# Antibody mutations at the surface of a Rieske domain protein

The starting design was an antibody Fv whose heavy and light chains both sat against the loops of a Rieske domain-containing protein from Actinomycetota. Every structure and binding effect described here was predicted by computation, not measured.

Target: MIEVGSLDDFPPRTVTVVPAAGVEVGIVRWDGDDVYALRNVCPHALGPVCAGRLGPKIVAPRGDPMGLDVDESCPVIACAWHGWEFDVRTGQAVWPDGRMRVKTYPARVVRGRVVVALDRTDVDPGPAVEP

Starting design: VH: EVQLQESGPSLVKPSQTLSLTCSVTGDSITSDAWSWIRKFPGNKLEYMGYIFDPRYIFYHPSLKSRISITRDTSKNQYYLQLNSVTTEDTATYYCARGNLDYWGQGTSVTVSS VL: DIVLTQSPATLSVTPGDSVSLSCRASQSVEFDLHWYQQKSHESPRLLIKYADSLESGIPSRFSGSGSGTDFTLSINSVETEDFGMYFCQQDDDLLRTFGGGTKLEIK

Predicted starting complex, target first:
Amino acid sequence: MIEVGSLDDFPPRTVTVVPAAGVEVGIVRWDGDDVYALRNVCPHALGPVCAGRLGPKIVAPRGDPMGLDVDESCPVIACAWHGWEFDVRTGQAVWPDGRMRVKTYPARVVRGRVVVALDRTDVDPGPAVEP
Amino acid sequence: EVQLQESGPSLVKPSQTLSLTCSVTGDSITSDAWSWIRKFPGNKLEYMGYIFDPRYIFYHPSLKSRISITRDTSKNQYYLQLNSVTTEDTATYYCARGNLDYWGQGTSVTVSS
Amino acid sequence: DIVLTQSPATLSVTPGDSVSLSCRASQSVEFDLHWYQQKSHESPRLLIKYADSLESGIPSRFSGSGSGTDFTLSINSVETEDFGMYFCQQDDDLLRTFGGGTKLEIK
């Protein structure tokens, strides 16, 4: 796990690009201690995905097709080049659709500090993790 | 339809710089990343790197000290320079769109005295 | 570097046979594994992206499966045009790597 800063360095509802372990990582802070980390490379065109727009997922209410609503539990980043949208929590494309995925990294807050696992072999054993 | 075509010398002497051009038609190079790949004798493929724009470039770590990938948007071309070549750089060089869905035909380069 | 190991190195078959080609990654690449065909004196051609998604224009006799570290390319009823080299490629890491290839040849 690599510490990338204090939680206060990451404003709510923003993505902040930091250099970490030789790559650019986007740190998304949603609400409170909800943090996510993603590689700053869009899988569609290889551009900087974290230069895109962060917001909640837009949904249409089933009873009002002309209305727009949001899913505040689902942070989405939209790549500026071709409009591909990705679920920040999983990296998976949510629009237009498919298996395309932004690379994500485990991230959490520990005593007010944001930590990220950039090596896939750097597993935090976490005492509560059982299959 | 997107088409890519490599061009450059087929023979380069050791210690010189290999310079290749990729000409792109059917797409603007400003809307994607563009890659260089090489295939060694014996069918081994090596990803060399990509350029998205001047600020977003990736190079293979073993090549980082001697590789340069650049572009010229007015010509819709991008370039590979590989400095200080040795016979181990003898390969077929391909340009490709960043997600490797479109490839050029390849250009064979021999490094020899 | 993520190492991709393809097996077998050579597969000799008669047209009409069904075959499976293996690719094993040295660490998990999730679904970020792609398959290419390369015939003599041609450039690589993308067949399968993201382990199992068939590229547009590729015949349906090709299919892919797997995730994590173990992946398979299957060709149902090999045709004479299918002979050549097959490579797997991962892009889970920024340093994309390729397997050593499987040569599919006529028996």

Numbering is sequential along each chain. Antibody residues are marked heavy or light, and all others belong to the target.

The heavy chain gathered around the loop containing Ala45, Leu46 and Pro48, and reached Trp81 and His82. The light chain faced a basic patch, forming salt bridges with Arg99, Lys103 and Arg120. This design was the first template, the running best on which each trial was built and against which it was judged.

## 1. Heavy glycine 98 to glutamate

Heavy Gly98, in CDR-H3, only grazed Leu46. The mutation was computed to be strongly unfavorable. The variant could not be placed reliably, perhaps because a long, charged side chain did not fit beside the hydrophobic leucine.

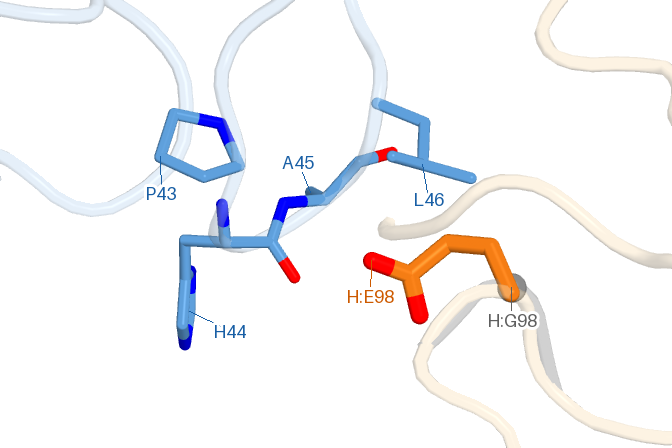
Heavy glycine 98 (gray) to glutamate (orange), overlaid on the template's pose, with target residues Pro43 to Leu46 in blue. These views use one predicted model apiece and draw its polar contacts as dashes; a bond that most other predictions lack is treated as absent in the text.

## 2. Heavy alanine 33 to phenylalanine, light phenylalanine 31 to serine

Heavy Ala33 shared a backbone hydrogen bond with Ala45 and touched Leu46, while light Phe31 lay against Arg99. The variant was expected to be a much weaker binder, and its position was uncertain. Crowding at Leu46 or lost packing at Arg99 could have been responsible.

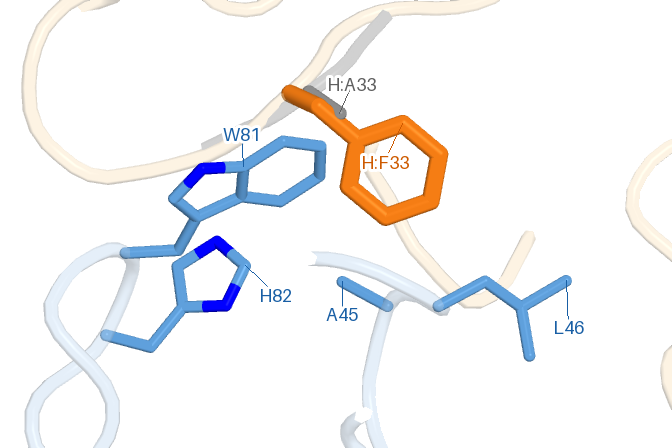
Heavy alanine 33 to phenylalanine, with Ala45, Leu46, Trp81 and His82.

## 3. Light aspartate 93 to glutamine

Light Asp93, in CDR-L3, scarcely reached Arg39. Glutamine was computed to be favorable and entered the template. It hydrogen-bonded to Asp119, Thr121 and the Asp122 backbone, suggesting that a longer, neutral amide suited this acidic stretch. Meanwhile, light Asp92 lost its Arg120 salt bridge and came near the like-charged Asp119.

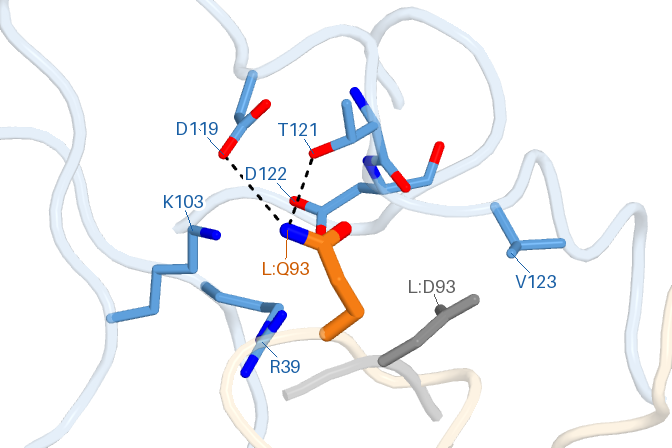
Light aspartate 93 to glutamine, with Arg39, Asp119, Thr121 and Asp122.

## 4. Heavy alanine 33 to tyrosine, heavy asparagine 99 to threonine

Heavy Ala33 met Ala45 and Leu46, and heavy Asn99 rested against His44, hydrogen-bonding to its backbone. Together the mutations were computed to be highly unfavorable, leaving no trustworthy contacts. The tyrosine may have been too bulky, but its effect was not isolated.

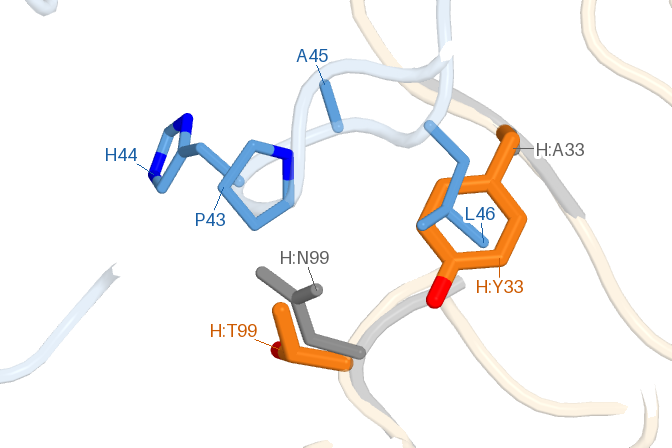
Heavy alanine 33 to tyrosine and asparagine 99 to threonine, overlaid on the template's pose beside Pro43 to Leu46.

## 5. Light glutamine 27 to leucine, light glutamine 93 to asparagine

Both glutamines hydrogen-bonded to Thr121, and light Gln93 also reached Asp119 and Asp122. A far weaker binder was expected, and no dependable arrangement emerged. Leucine's side chain cannot hydrogen-bond and asparagine has a shorter reach, so either might have loosened this polar network.

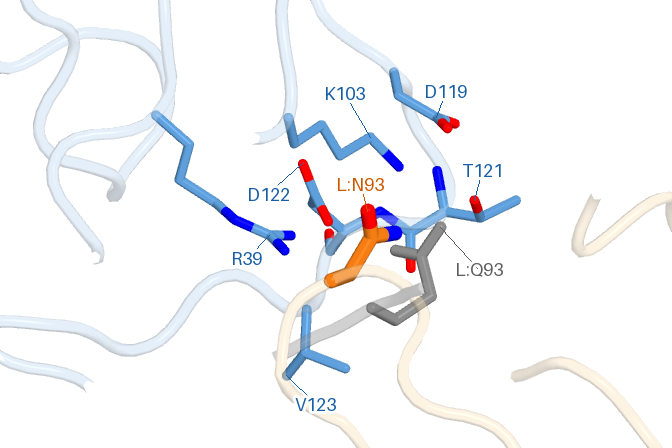
Light glutamine 93 to asparagine, overlaid on the template's pose near Asp119, Thr121 and Asp122.

## 6. Heavy alanine 33 to glycine

This mutation removed the methyl group of heavy Ala33, the residue touching Ala45 and Leu46. It was computed to be very unfavorable, with the binding geometry unresolved. Glycine can make the same backbone bond, so lost packing or added flexibility was the likelier cause.

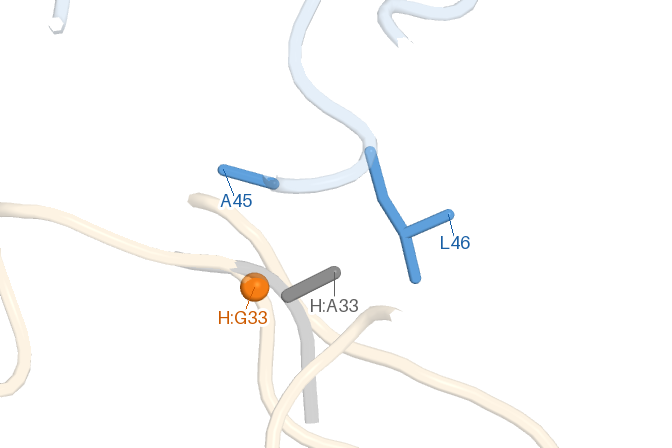
Heavy alanine 33 to glycine, with Ala45 and Leu46.

## 7. Heavy asparagine 99 to aspartate

Heavy Asn99 hydrogen-bonded to the His44 backbone. With aspartate, the design was expected to be a much weaker binder and could not be positioned with confidence. The two side chains are similar in size, which suggested that negative charge was poorly tolerated here.

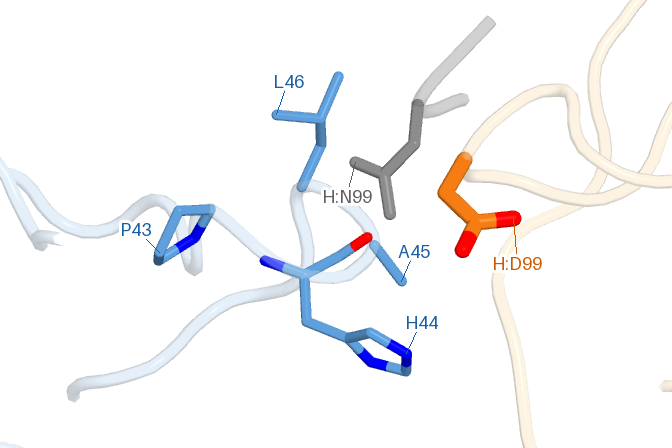
Heavy asparagine 99 to aspartate, with Pro43, His44, Ala45 and Leu46.

## 8. Heavy tyrosine 56 to leucine, light arginine 96 to asparagine

Heavy Tyr56 leaned on Pro48, and light Arg96 on Leu46. The pair of mutations was computed to be strongly unfavorable and gave no reliable complex. Smaller side chains may have left this loop less well covered, though neither could be blamed individually.

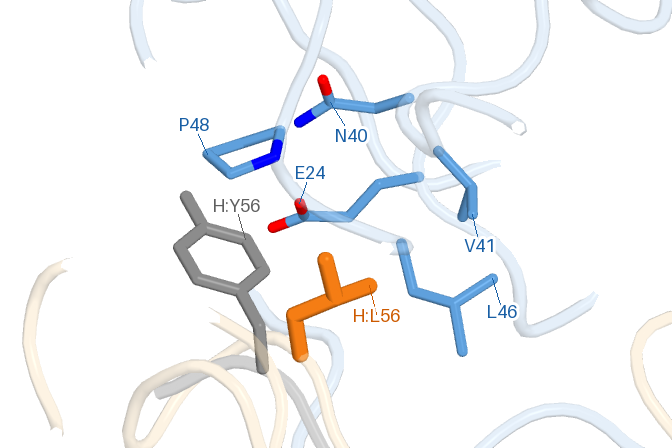
Heavy tyrosine 56 to leucine, with Val41, Leu46 and Pro48.

## 9. Heavy phenylalanine 52 to serine, heavy glycine 98 to threonine

Heavy Phe52 spanned Leu46, Gly47, Pro48 and Trp81, whereas heavy Gly98 just brushed Leu46. The variant was expected to be a weaker binder. The threonine met Leu46, but the serine made little contact. The antibody shifted, bringing heavy Tyr56 against Trp81 and losing contacts that included the backbone bond between heavy Ala33 and Ala45. Either the missing ring or the added bulk could have displaced it.

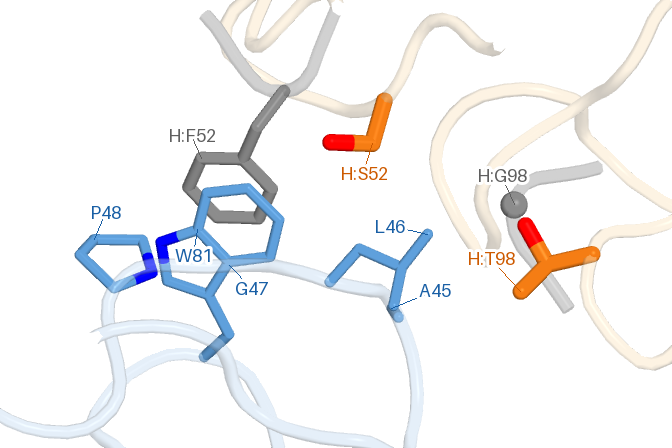
Heavy phenylalanine 52 to serine and glycine 98 to threonine, with Ala45 to Pro48 and Trp81.

## 10. Heavy aspartate 32 to tryptophan, light arginine 96 to phenylalanine

Heavy Asp32 touched Ala45, and light Arg96 touched Leu46. The combination was computed to be favorable, and both mutations joined the template. The tryptophan covered His44, Ala45 and His82 and hydrogen-bonded to His82, while the phenylalanine kept the Leu46 contact. Broader packing, a nonpolar partner for the leucine, or both probably helped, even as light Gln93 lost its bonds to Asp119 and Asp122.

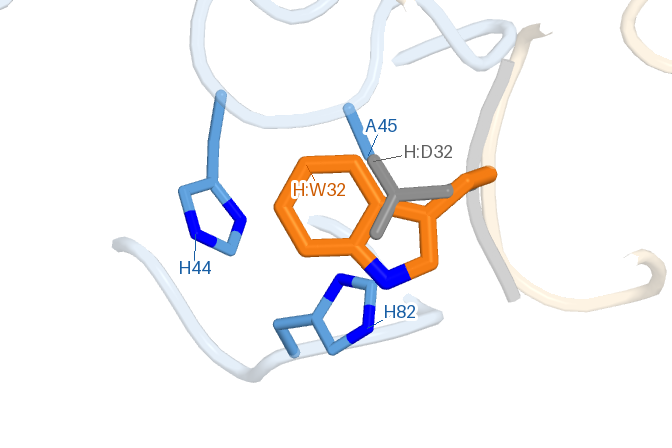
Heavy aspartate 32 to tryptophan, with His44, Ala45 and His82.

## 11. Heavy phenylalanine 52 to leucine, heavy asparagine 99 to aspartate

Heavy Phe52 now lay over Gly47, Pro48 and Trp81, and heavy Asn99 still bonded to the His44 backbone. The result was expected to be a far weaker binder, with no clear placement. The aspartate had been damaging alone in trial 7 and might have explained this too.

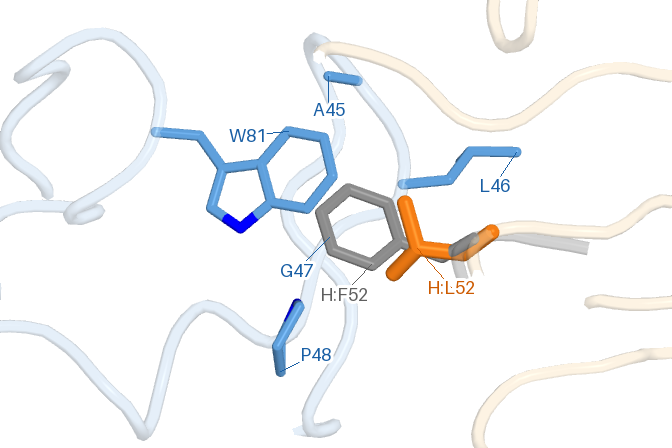
Heavy phenylalanine 52 to leucine, with Gly47, Pro48 and Trp81.

## 12. Light aspartate 52 to glutamate

Light Asp52, in CDR-L2, formed a salt bridge with Arg99. Lengthening it was computed to be about neutral, so the template stood. Glutamate kept the bridge and added packing. Elsewhere, light Glu30 gained a bridge to Arg120 while light Gln93 lost its Thr121 bond, and such changes may have cancelled out.

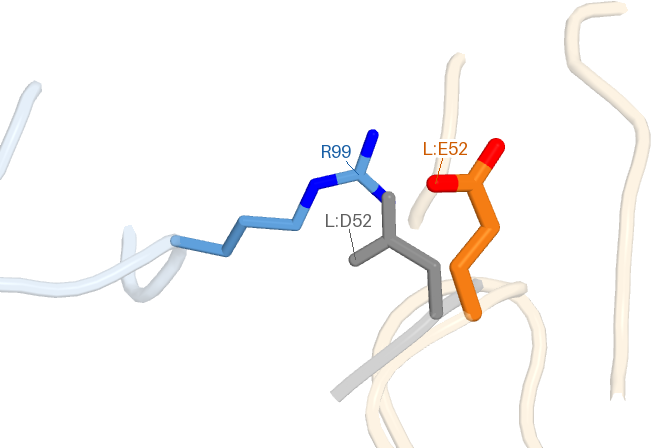
Light aspartate 52 to glutamate, with Arg99.

## 13. Heavy glycine 98 to serine

Heavy Gly98 had only marginal contact with Leu46. Serine was computed to be unfavorable. It touched Ala45 and Leu46 and hydrogen-bonded to the Ala45 backbone, but heavy Asn99 lost its bond to His44. Even a small side chain seemed to disturb the fit here.

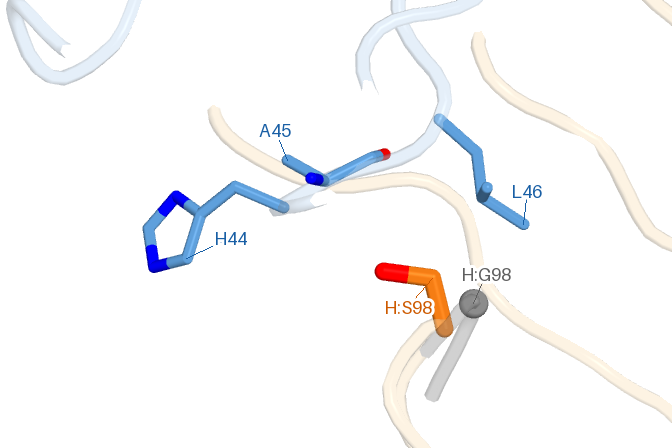
Heavy glycine 98 to serine, with His44, Ala45 and Leu46.

## 14. Light aspartate 92 to glutamine

Light Asp92 formed salt bridges with Arg101 and Lys103, bonded through its backbone to Arg39, and sat near Asp119. The glutamine variant was expected to be a weaker binder. It kept the Arg39 bond and hydrogen-bonded to Lys103, but losing the bridges probably outweighed any relief from repulsion by Asp119.

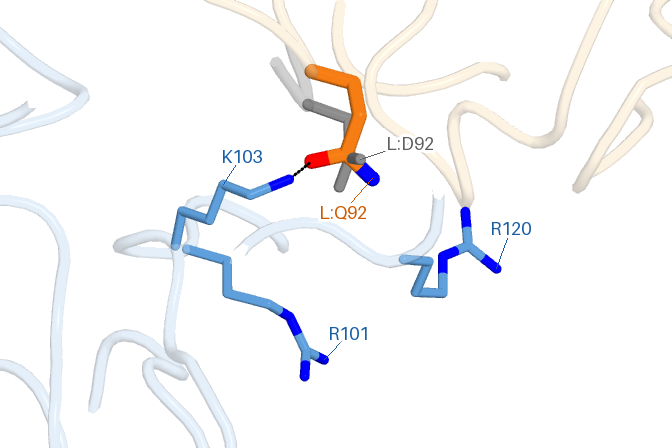
Light aspartate 92 to glutamine, with Arg101, Lys103 and Arg120.

## 15. Light glutamine 93 to aspartate

Light Gln93 hydrogen-bonded to Thr121 and touched Asp122. Restoring aspartate was computed to be roughly neutral, and the template kept glutamine. Aspartate only skimmed Arg39 and Thr121. Glutamine's earlier advantage may have faded with the bonds it lost in trial 10.

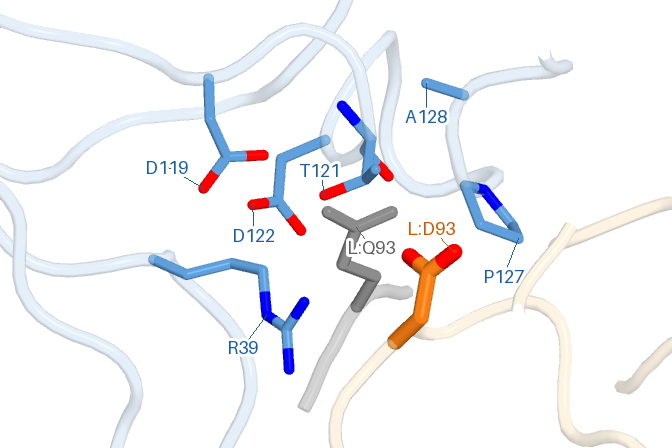
Light glutamine 93 to aspartate, with Arg39, Thr121 and Asp122.

## 16. Heavy asparagine 99 to proline, light glutamine 93 to threonine

Heavy Asn99 hydrogen-bonded to the His44 backbone, and light Gln93 to Thr121. The variant was expected to be a stronger binder and became the template. Both bonds disappeared: proline lightly touched Pro43, His44 and Leu46, and threonine rested against Thr121. These contacts did not explain the gain. Proline may have stiffened CDR-H3, but neither mutation was tried alone.

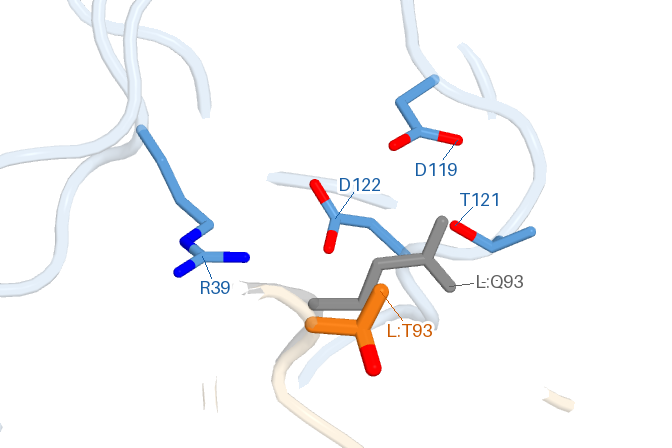
Light glutamine 93 to threonine, with Arg39, Asp119, Thr121 and Asp122.

## The resulting design and the target's preferences

The best design came from trial 16 and carried heavy Trp32, heavy Pro99, light Thr93 and light Phe96. It was expected to be a much stronger binder than the start, with moderate confidence in its predicted interface.

Final design: VH: EVQLQESGPSLVKPSQTLSLTCSVTGDSITSWAWSWIRKFPGNKLEYMGYIFDPRYIFYHPSLKSRISITRDTSKNQYYLQLNSVTTEDTATYYCARGPLDYWGQGTSVTVSS VL: DIVLTQSPATLSVTPGDSVSLSCRASQSVEFDLHWYQQKSHESPRLLIKYADSLESGIPSRFSGSGSGTDFTLSINSVETEDFGMYFCQQDDTLLFTFGGGTKLEIK

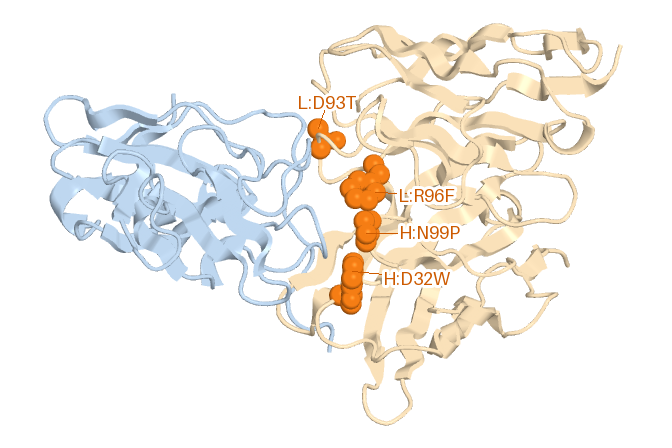
The final complex, with the target pale blue, the antibody pale orange and side chains that differ from the start as orange spheres.

The predictions favored aromatic side chains around the His44 to Pro48 loop and nearby Trp81 and His82, supplied by heavy Trp32, Tyr50, Phe52 and Tyr56 and by light Phe96. Close against that loop, they preferred alanine at heavy 33 and glycine at heavy 98. Proline at heavy 99 was favored together with threonine at light 93.

On the basic patch, the predictions favored an acid at light 92 near Lys103, and accepted either acid at light 52 opposite Arg99. They argued against neutralizing light 92, adding a side chain at heavy 98, placing aspartate at heavy 99, or shrinking heavy 33. Paired mutations also cautioned, less directly, against enlarging heavy 33 or removing the rings at heavy 52 and 56.